Student: What part of the target does this antibody cover?

Tutor: The target is the endonuclease domain of the replication-associated protein (Rep) of canary circovirus. The antibody Fv sits mainly over a loop and the acidic face of the adjoining helix. Nothing here is measured in a lab: both structures and outcomes are computer predictions.

Student: The target sequence is AAAAKRWCFTLNNYTAEEEAKVRALLPGEFHFAICGKERGEQGTPHLQGFLHFKKKQRLSALKKLLARAHWEKARGSDHDNEEYCSKENDVILTIGEP

The starting design is VH: QVQLQESGPGLVKPSETLSLTCTVSGFSVTSYRLHWVRQAPGKGLEWLGVIRYNRPTIYNTPFTSRLTISVDTSKNQFSLKLSSVTAADTAVYYCARGDSLSIAHWGQGTLVTVSS VL: EIVLTQSPDFQSVTPKEKVTITCRASQSVEISLHWYQQKPDQSPKLLIKHADELESGIPSRFSGSGSGTDFTLTINSLEAEDAATYYCQQYFYFPRTFGQGTKLEIK

Co-folded model of the target and the binder:
Amino acid sequence: AAAAKRWCFTLNNYTAEEEAKVRALLPGEFHFAICGKERGEQGTPHLQGFLHFKKKQRLSALKKLLARAHWEKARGSDHDNEEYCSKENDVILTIGEP
Amino acid sequence: QVQLQESGPGLVKPSETLSLTCTVSGFSVTSYRLHWVRQAPGKGLEWLGVIRYNRPTIYNTPFTSRLTISVDTSKNQFSLKLSSVTAADTAVYYCARGDSLSIAHWGQGTLVTVSS
Amino acid sequence: EIVLTQSPDFQSVTPKEKVTITCRASQSVEISLHWYQQKPDQSPKLLIKHADELESGIPSRFSGSGSGTDFTLTINSLEAEDAATYYCQQYFYFPRTFGQGTKLEIK
């Protein structure tokens, strides 16, 4: 799979351990990162995140971080993703600026 | 049904302020990104800026000093003001609603002519 | 600012033929590119999202491809109603920018 610097993730029904992994992300690895807590239309809690790494990452590396998350290469700007991940006003991680 | 409609004067004198209003129905101006795009006669599309309620407005670089986009929540409208206009600002002006990362709903456009 | 350069500027085409329009970005926009159709005296209409995703209600003869800096819009069997001007638009950066347009006319 192709490597990329910018990735989005969604993690449904996250555990406390998974939340803690997100909160523990190291600031030095990212130009910008953000993650918020959201609920889907059926009330399912999920994490919505956007990671802009300083170095390209492959999907396999992302899976080691959050194996159960759905990962996609990001679309739009860092600003677009900041707005999207913070739309429910429950941000649990912010590193850097968009 | 989602609808957007531009309104305002069709003729504006040079050096004055071009002022347009977009009246929308079928959605709230507080819930979507709202764009202005213009098109000079016979020319291509030019993105002017976007507003999201309660977030900073983003303007295209050449317009940062002359352009104001604003929202009127009580009237469910958003507006454009472009100051110090010249003949180069003659164009059809479109308002549009953004859906996520795309712009799929457009007004029909209104021609504004800048002439003495 | 990201400049999008379309090719060709103009093309006169015969119905039923395959038409290809290109869009080149001045730097990578990954897959963050849309295609719009604009018929005379009408507002733009979204055709293709995210480089290759057909918008709901758009005929399957339209398709998009590409990533990075080089993108293509294809009309596999041109219909007379496809006479229009076509624009690419990037959304990887602010400000958003459009290509200069490609006008298709029917012979």
């Amino acid at each position: 799979a192709a490597a990329a610097k910018r990735w989005c993730f969604t993690l449904n029904n996250y555990t406390a351990e998974e939340e803690a992994k997100v909160r523990a992300l190291l600031p030095g690895e990212f130009h910008f990162a953000i993650c918020g807590k959201e609920r889907g239309e059926q009330g399912t809690p999920h994490l919505q995140g956007f990671l802009h790494f300083k170095k390209k990452q492959r999907l396999s590396a992302l899976k080691k971080l959050l194996a159960r998350a759905h990962w996609e290469k990001a679309r739009g700007s860092d600003h677009d993703n900041e707005e999207y991940c913070s739309k429910e006003n429950d941000v649990i991680l912010t590193i850097g600026e968009p | 049904q989602v609808q957007l409609q531009e309104s305002g004067p069709g003729l504006v004198k040079p050096s004055e302020t071009l002022s347009l209003t977009c009246t929308v129905s079928g959605f709230s101006v507080t819930s979507y990104r709202l764009h202005w795009v213009r098109q000079a006669p016979g020319k291509g599309l030019e993105w002017l800026g976007v507003i999201r309620y309660n977030r900073p407005t983003i303007y295209n670089t050449p317009f940062t000093s002359r352009l104001t986009i604003s929202v009127d929540t009580s009237k469910n409208q958003f507006s454009l003001k472009l100051s110090s206009v010249t003949a180069a600002d003659t164009a059809v002006y479109y308002c549009a609603r953004g859906d996520s990362l795309s712009i799929a709903h457009w007004g029909q456009g209104t021609l504004v002519t800048v002439s003495s | 600012e990201i400049v999008l350069t379309q090719s060709p500027d103009f093309q006169s085409v015969t119905p039923k033929e395959k038409v290809t329009i290109t869009c080149r970005a001045s730097q990578s926009v990954e897959i963050s590119l849309h295609w719009y159709q604009q018929k005379p005296d009408q507002s733009p209409k979204l055709l293709i999202k995210h480089a290759d995703e057909l918008e709901s209600g758009i005929p399957s003869r339209f398709s998009g491809s590409g990533s990075g800096t080089d993108f293509t819009l294809t009309i596999n069997s041109l219909e007379a109603e496809d006479a229009a001007t076509y624009y690419c638009q990037q959304y990887f950066y602010f400000p958003r920018t459009f290509g200069q347009g490609t006008k298709l006319e029917i012979k």

How do they meet?

Tutor: H: and L: mark the binder's heavy and light chains, each numbered sequentially, and target residues have no prefix. H:R33, H:R52, H:R55 and L:R96 form salt bridges with the acidic patch of D80, E82 and E83. H:L101 rests against R75, G76 and D80, and light-chain aromatics line the target's loop.

Student: What happens with Y to R at position H:53 and F to W at position L:92?

Tutor: The variant ranks far worse. H:Y53 has no steady contact, while L:F92 touches R6 and shares a backbone hydrogen bond with S77. The mutated binder cannot be placed reliably, so contacts don't explain the drop.

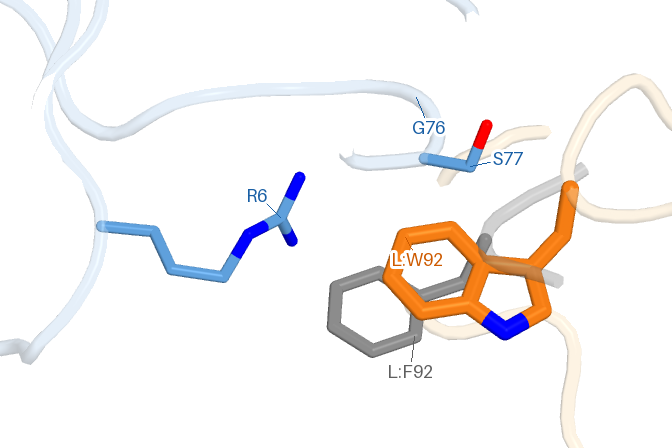
F to W at position L:92, with the old side chain gray, the new one orange and target R6, G76 and S77 blue. The close-ups each come from a single predicted structure, whose polar contacts are dashed; a bond that most other predictions lack is treated as absent in the text.

Student: And Y to R at position H:53 with L to F at position H:101?

Tutor: Predicted binding is far weaker, again without a dependable structure. Both variants add arginine at H:53, which makes it a suspect, though it is never tested alone.

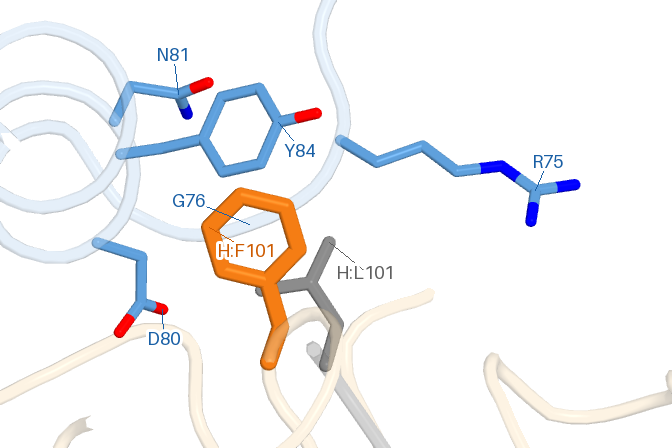
L to F at position H:101, beside target R75, G76, D80, N81 and Y84.

Student: What about G to D at position H:98, S to P at position H:100 and L to F at position H:101?

Tutor: This ranks better and becomes the best design so far. H:P100 meets Y84, where serine had no steady partner. H:F101 keeps leucine's contacts and also reaches N81 and Y84, while H:D98 makes no lasting contact. Elsewhere H:R52 gains K87, and L:I31 and L:Y91 lose their hold on the loop. The two new rings plausibly cover Y84 better, but the credit cannot be divided.

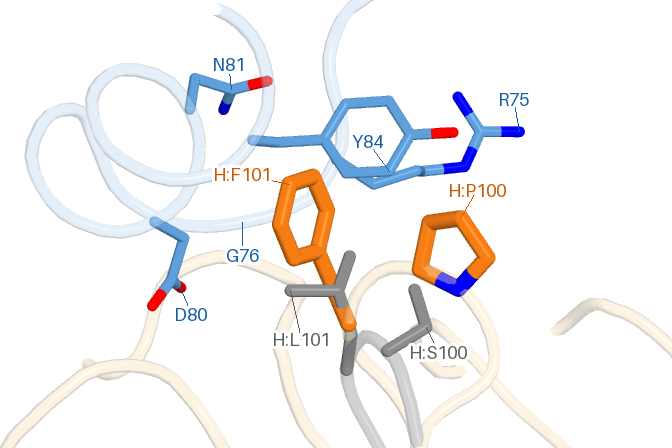
L to F at position H:101 and S to P at position H:100, with target R75, G76, D80, N81 and Y84.

Student: How about I to S at position H:58 with F to L at position H:101?

Tutor: Predicted affinity is much lower, and no clear binding arrangement emerges. H:I58 only grazes H79, so losing the broad contact of H:F101 seems the likelier cause.

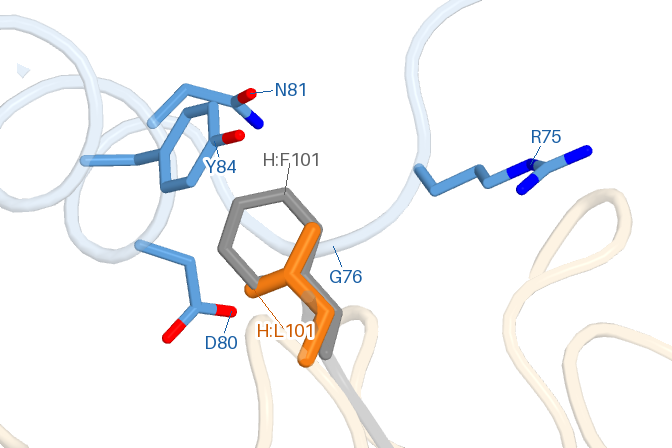
F to L at position H:101, near target R75, D80 and Y84.

Student: R to Y at position H:52, F to N at position H:101 and E to D at position L:53?

Tutor: Together they are predicted to weaken binding sharply. In the best design so far, H:R52 lies against E83 and K87, and L:E53 pairs with R75. The variant's placement is uncertain, but the lost charge, lost ring or shorter acid could each matter.

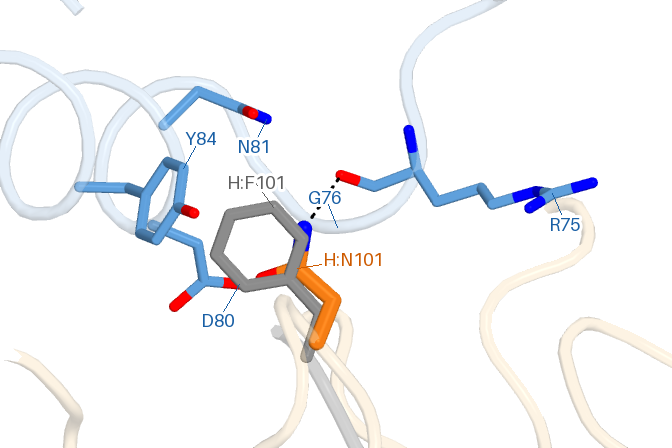
F to N at position H:101, near target R75, D80 and Y84.

Student: Take F to L at position H:101, E to D at position L:30 and F to W at position L:94.

Tutor: That ranks far worse, with no trustworthy complex to inspect. Besides removing the H:F101 ring, it alters L:E30, which forms a salt bridge with R6, and L:F94, which brushes H79 and D80.

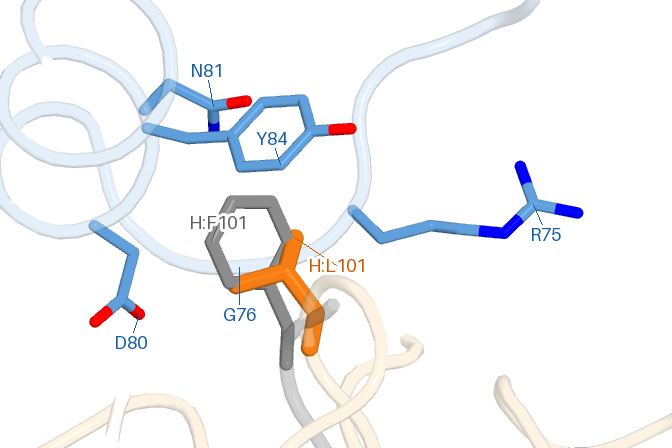
F to L at position H:101, among target G76, N81 and Y84.

Student: What of S to V at position H:102 with E to D at position L:30?

Tutor: Predicted binding is stronger, and both mutations carry forward. Neither serine nor valine at H:102 holds the target, and the shorter L:D30 loses the R6 salt bridge. H:R55 trades its contacts with E82 and E83 for a hydrogen bond to the S86 backbone. These contacts don't clearly explain the gain.

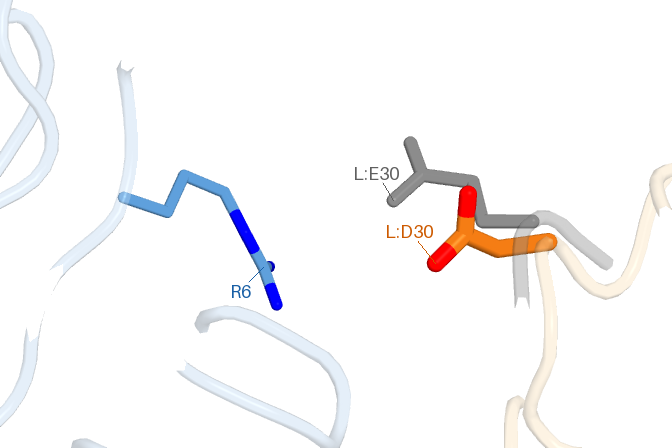
E to D at position L:30, with target R6.

Student: And F to W at position L:92 alone?

Tutor: It is predicted to boost binding and joins the best design so far. Phenylalanine here touches just S77, whereas tryptophan spans R6, G76 and S77, and H:R55 also settles against K87. The larger ring probably covers the loop more fully. Its earlier poor showing may reflect H:R53 or the different background.

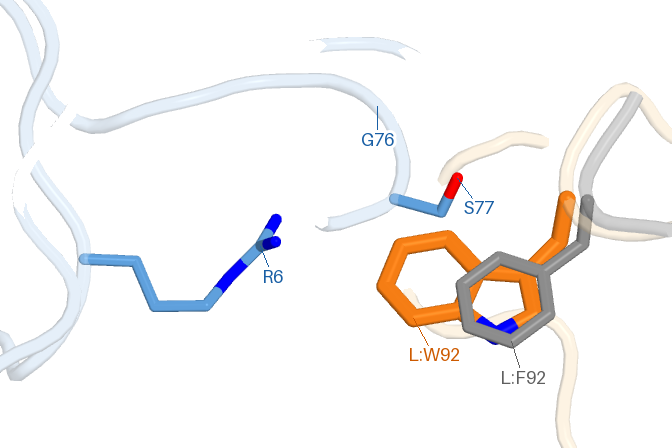
F to W at position L:92, beside target R6, G76 and S77.

Student: What about E to W at position L:53, W to H at position L:92 and F to Y at position L:94?

Tutor: Predicted affinity is far lower. The new contacts are unclear, but the variant removes the acid that pairs with R75 and shrinks the ring over the loop. Either might matter more than changing L:F94, which only skims D80.

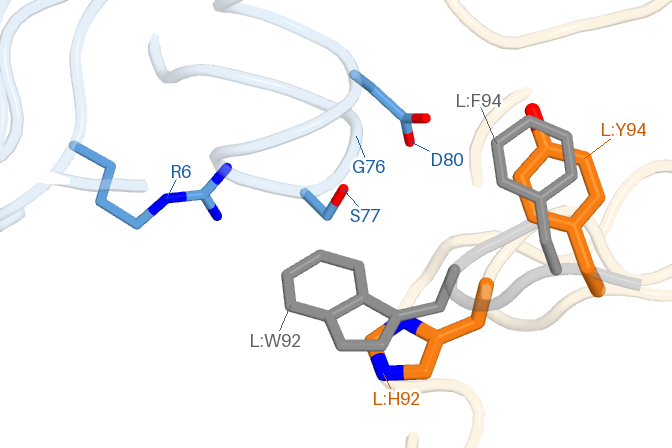
W to H at position L:92 and F to Y at position L:94, with target R6, G76, S77 and D80.

Student: F to L at position H:101 with W to F at position L:92?

Tutor: This ranks far worse and finds no reliable placement. Both side chains return to their smaller starting forms, presumably covering less of the loop and helix.

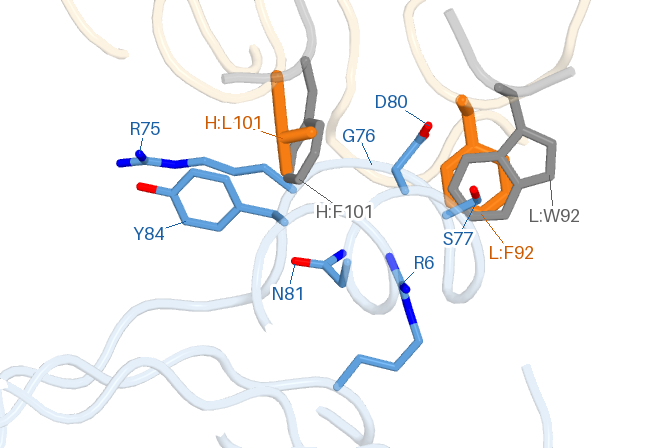
F to L at position H:101 and W to F at position L:92, with target R6, S77, D80 and Y84.

Student: Suppose those two come with D to E at position L:30.

Tutor: Predicted binding is still far weaker than for the best design so far, but now the contacts are readable. H:L101 keeps R75 and D80 while losing G76, N81 and Y84. L:F92 touches the same residues as tryptophan, and L:E30 regains the R6 salt bridge. That points toward H:101, without isolating it.

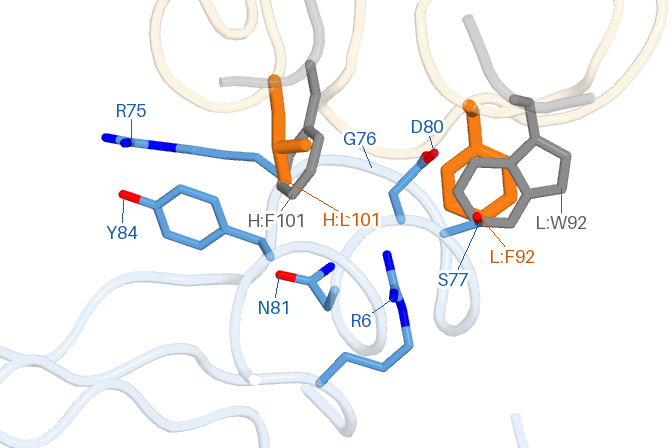
F to L at position H:101 and W to F at position L:92, near target R6, G76, N81 and Y84.

Student: How does P to Y at position H:100 fare with H to Y at position L:50?

Tutor: It ranks worse. H:Y100 keeps Y84 and adds R75, and L:Y50 touches R75 as histidine did. However, H:R55 shifts from S86 and K87 toward E82, and H:R33 no longer lies against E83. The added bulk may disturb the fit along the helix.

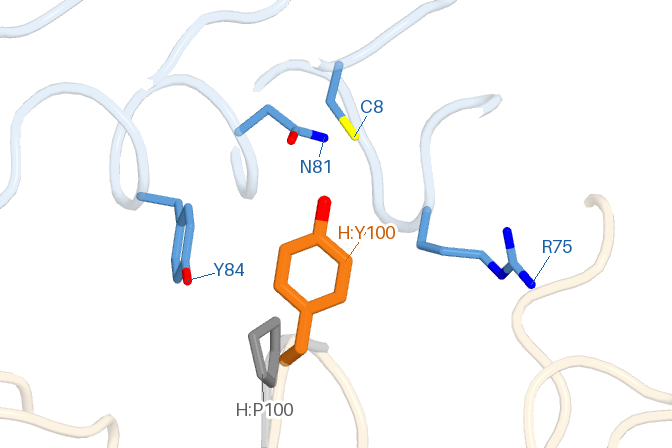
P to Y at position H:100, with target C8, R75, N81 and Y84.

Student: And P to S at position H:100, F to L at position H:101 and W to F at position L:92?

Tutor: They are predicted to diminish binding greatly. Neither H:S100 nor H:L101 reaches Y84, and H:R52 loses its E83 salt bridge, although L:F92 still meets R6 and S77. Contact with Y84 may help keep the arginines in position.

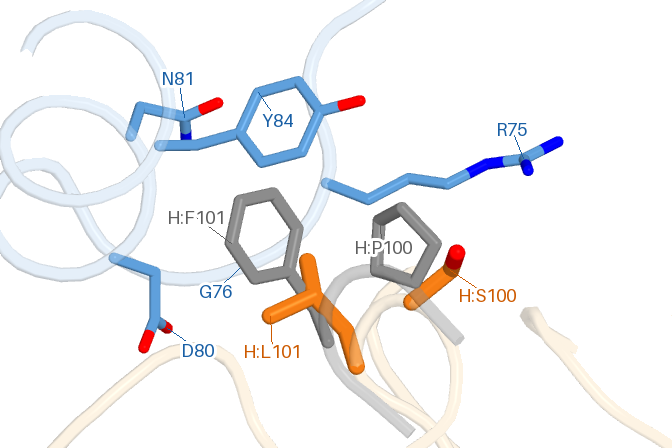
F to L at position H:101 and P to S at position H:100, with target R75, D80 and Y84.

Student: R to Y at position H:33, R to T at position H:55 and Y to R at position L:91?

Tutor: The variant ranks far worse, and its position on the target is doubtful. It gives up salt bridges from H:R33 to D80 and E83, and from H:R55 to E83. An arginine at L:91, where tyrosine only brushes D80, apparently cannot compensate.

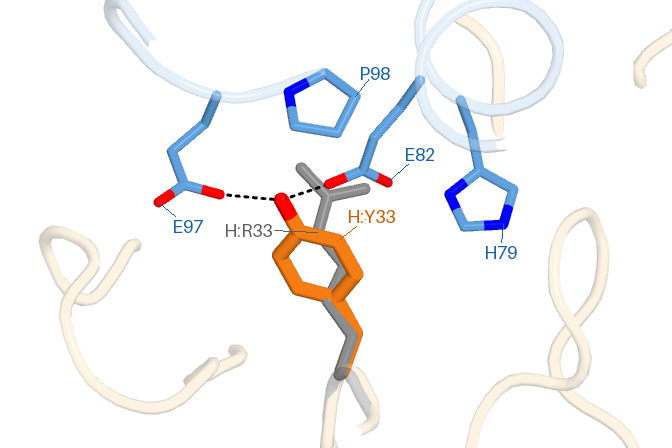
R to Y at position H:33, with the old binder laid onto the new pose and target H79, E82, E97 and P98 drawn.

Student: What about I to V at position H:58 with F to L at position H:101?

Tutor: Predicted affinity is much lower, with no convincing complex. H:I58 has no steady contact by now and valine is a mild change, so suspicion again falls on losing phenylalanine.

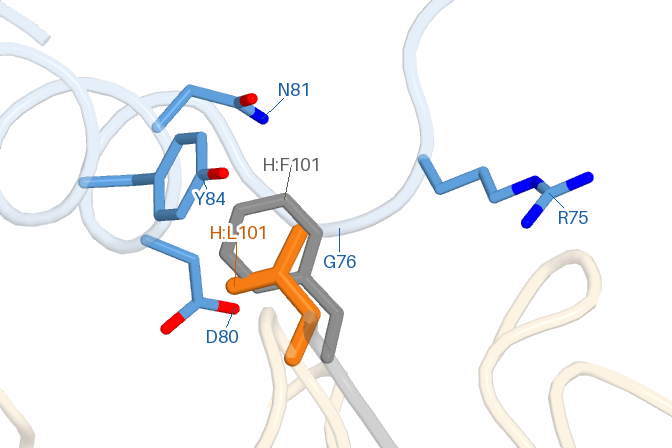
F to L at position H:101, beside target R75, N81 and Y84.

Student: R to H at position H:52, F to Q at position H:101 and F to H at position L:94?

Tutor: These are predicted to weaken binding severely. The structure is too uncertain to read, but the variant replaces an arginine paired with E83 and makes two nonpolar rings into polar side chains, probably costing both attraction and fit.

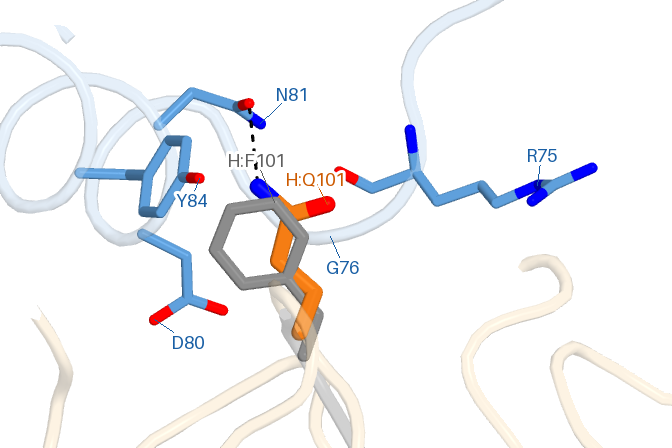
F to Q at position H:101, near target R75, D80 and Y84.

Student: And R to Q at position H:52 with W to K at position L:92?

Tutor: That ranks far worse, also without a settled structure. Glutamine cannot form the E83 salt bridge, and lysine would put a positive charge near R6 in place of a broad ring. Both may contribute.

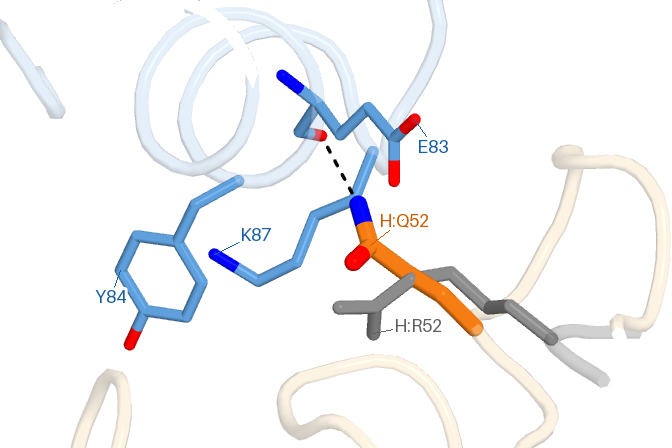
R to Q at position H:52, with target E83, Y84 and K87.

Student: What does R to H at position H:52 do alone?

Tutor: Predicted binding is far weaker. Histidine still touches E83 and hydrogen-bonds to it, but the salt bridge and K87 contact disappear, and H:R55 loses its S86 hydrogen bond. The site seems to need arginine's reach and charge, which the shorter, mostly neutral histidine lacks.

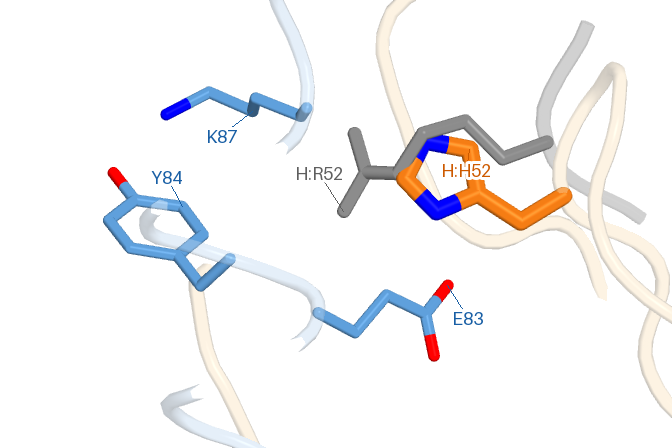
R to H at position H:52, with target E83, Y84 and K87.

Student: Which design is best overall?

Tutor: The one carrying H:D98, H:P100, H:F101, H:V102, L:D30 and L:W92. It ranks far better than the start, and its interface is predicted with confidence. Its sequence is VH: QVQLQESGPGLVKPSETLSLTCTVSGFSVTSYRLHWVRQAPGKGLEWLGVIRYNRPTIYNTPFTSRLTISVDTSKNQFSLKLSSVTAADTAVYYCARDDPFVIAHWGQGTLVTVSS VL: EIVLTQSPDFQSVTPKEKVTITCRASQSVDISLHWYQQKPDQSPKLLIKHADELESGIPSRFSGSGSGTDFTLTINSLEAEDAATYYCQQYWYFPRTFGQGTKLEIK

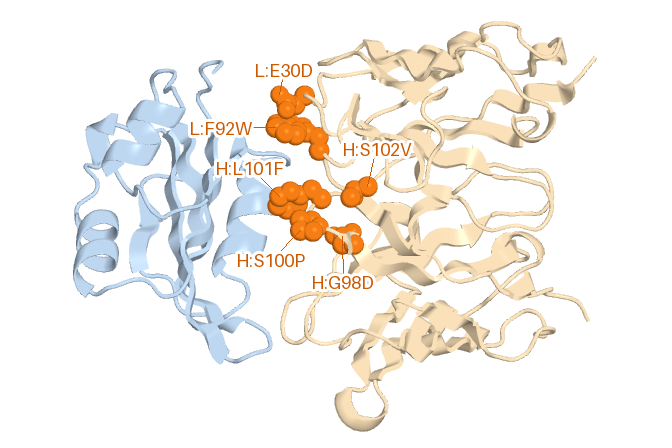
The whole final complex, with the target pale blue, the binder pale orange and side chains that differ from the start as orange spheres.

Student: So what does this target want from a binder?

Tutor: The predictions favor arginines at H:33, H:52, H:55 and L:96 facing acidic D80 and E83, with the most direct evidence for H:52. They favor phenylalanine at H:101 spanning loop and helix, compact proline at H:100 against Y84, and tryptophan at L:92 over R6, G76 and S77. L:H50 and acidic L:E53 meet R75, though neither is tested alone. Avoid replacing those arginines or putting smaller or polar side chains at H:101 and L:92. More tentatively, avoid arginine at H:53 and extra bulk around R75.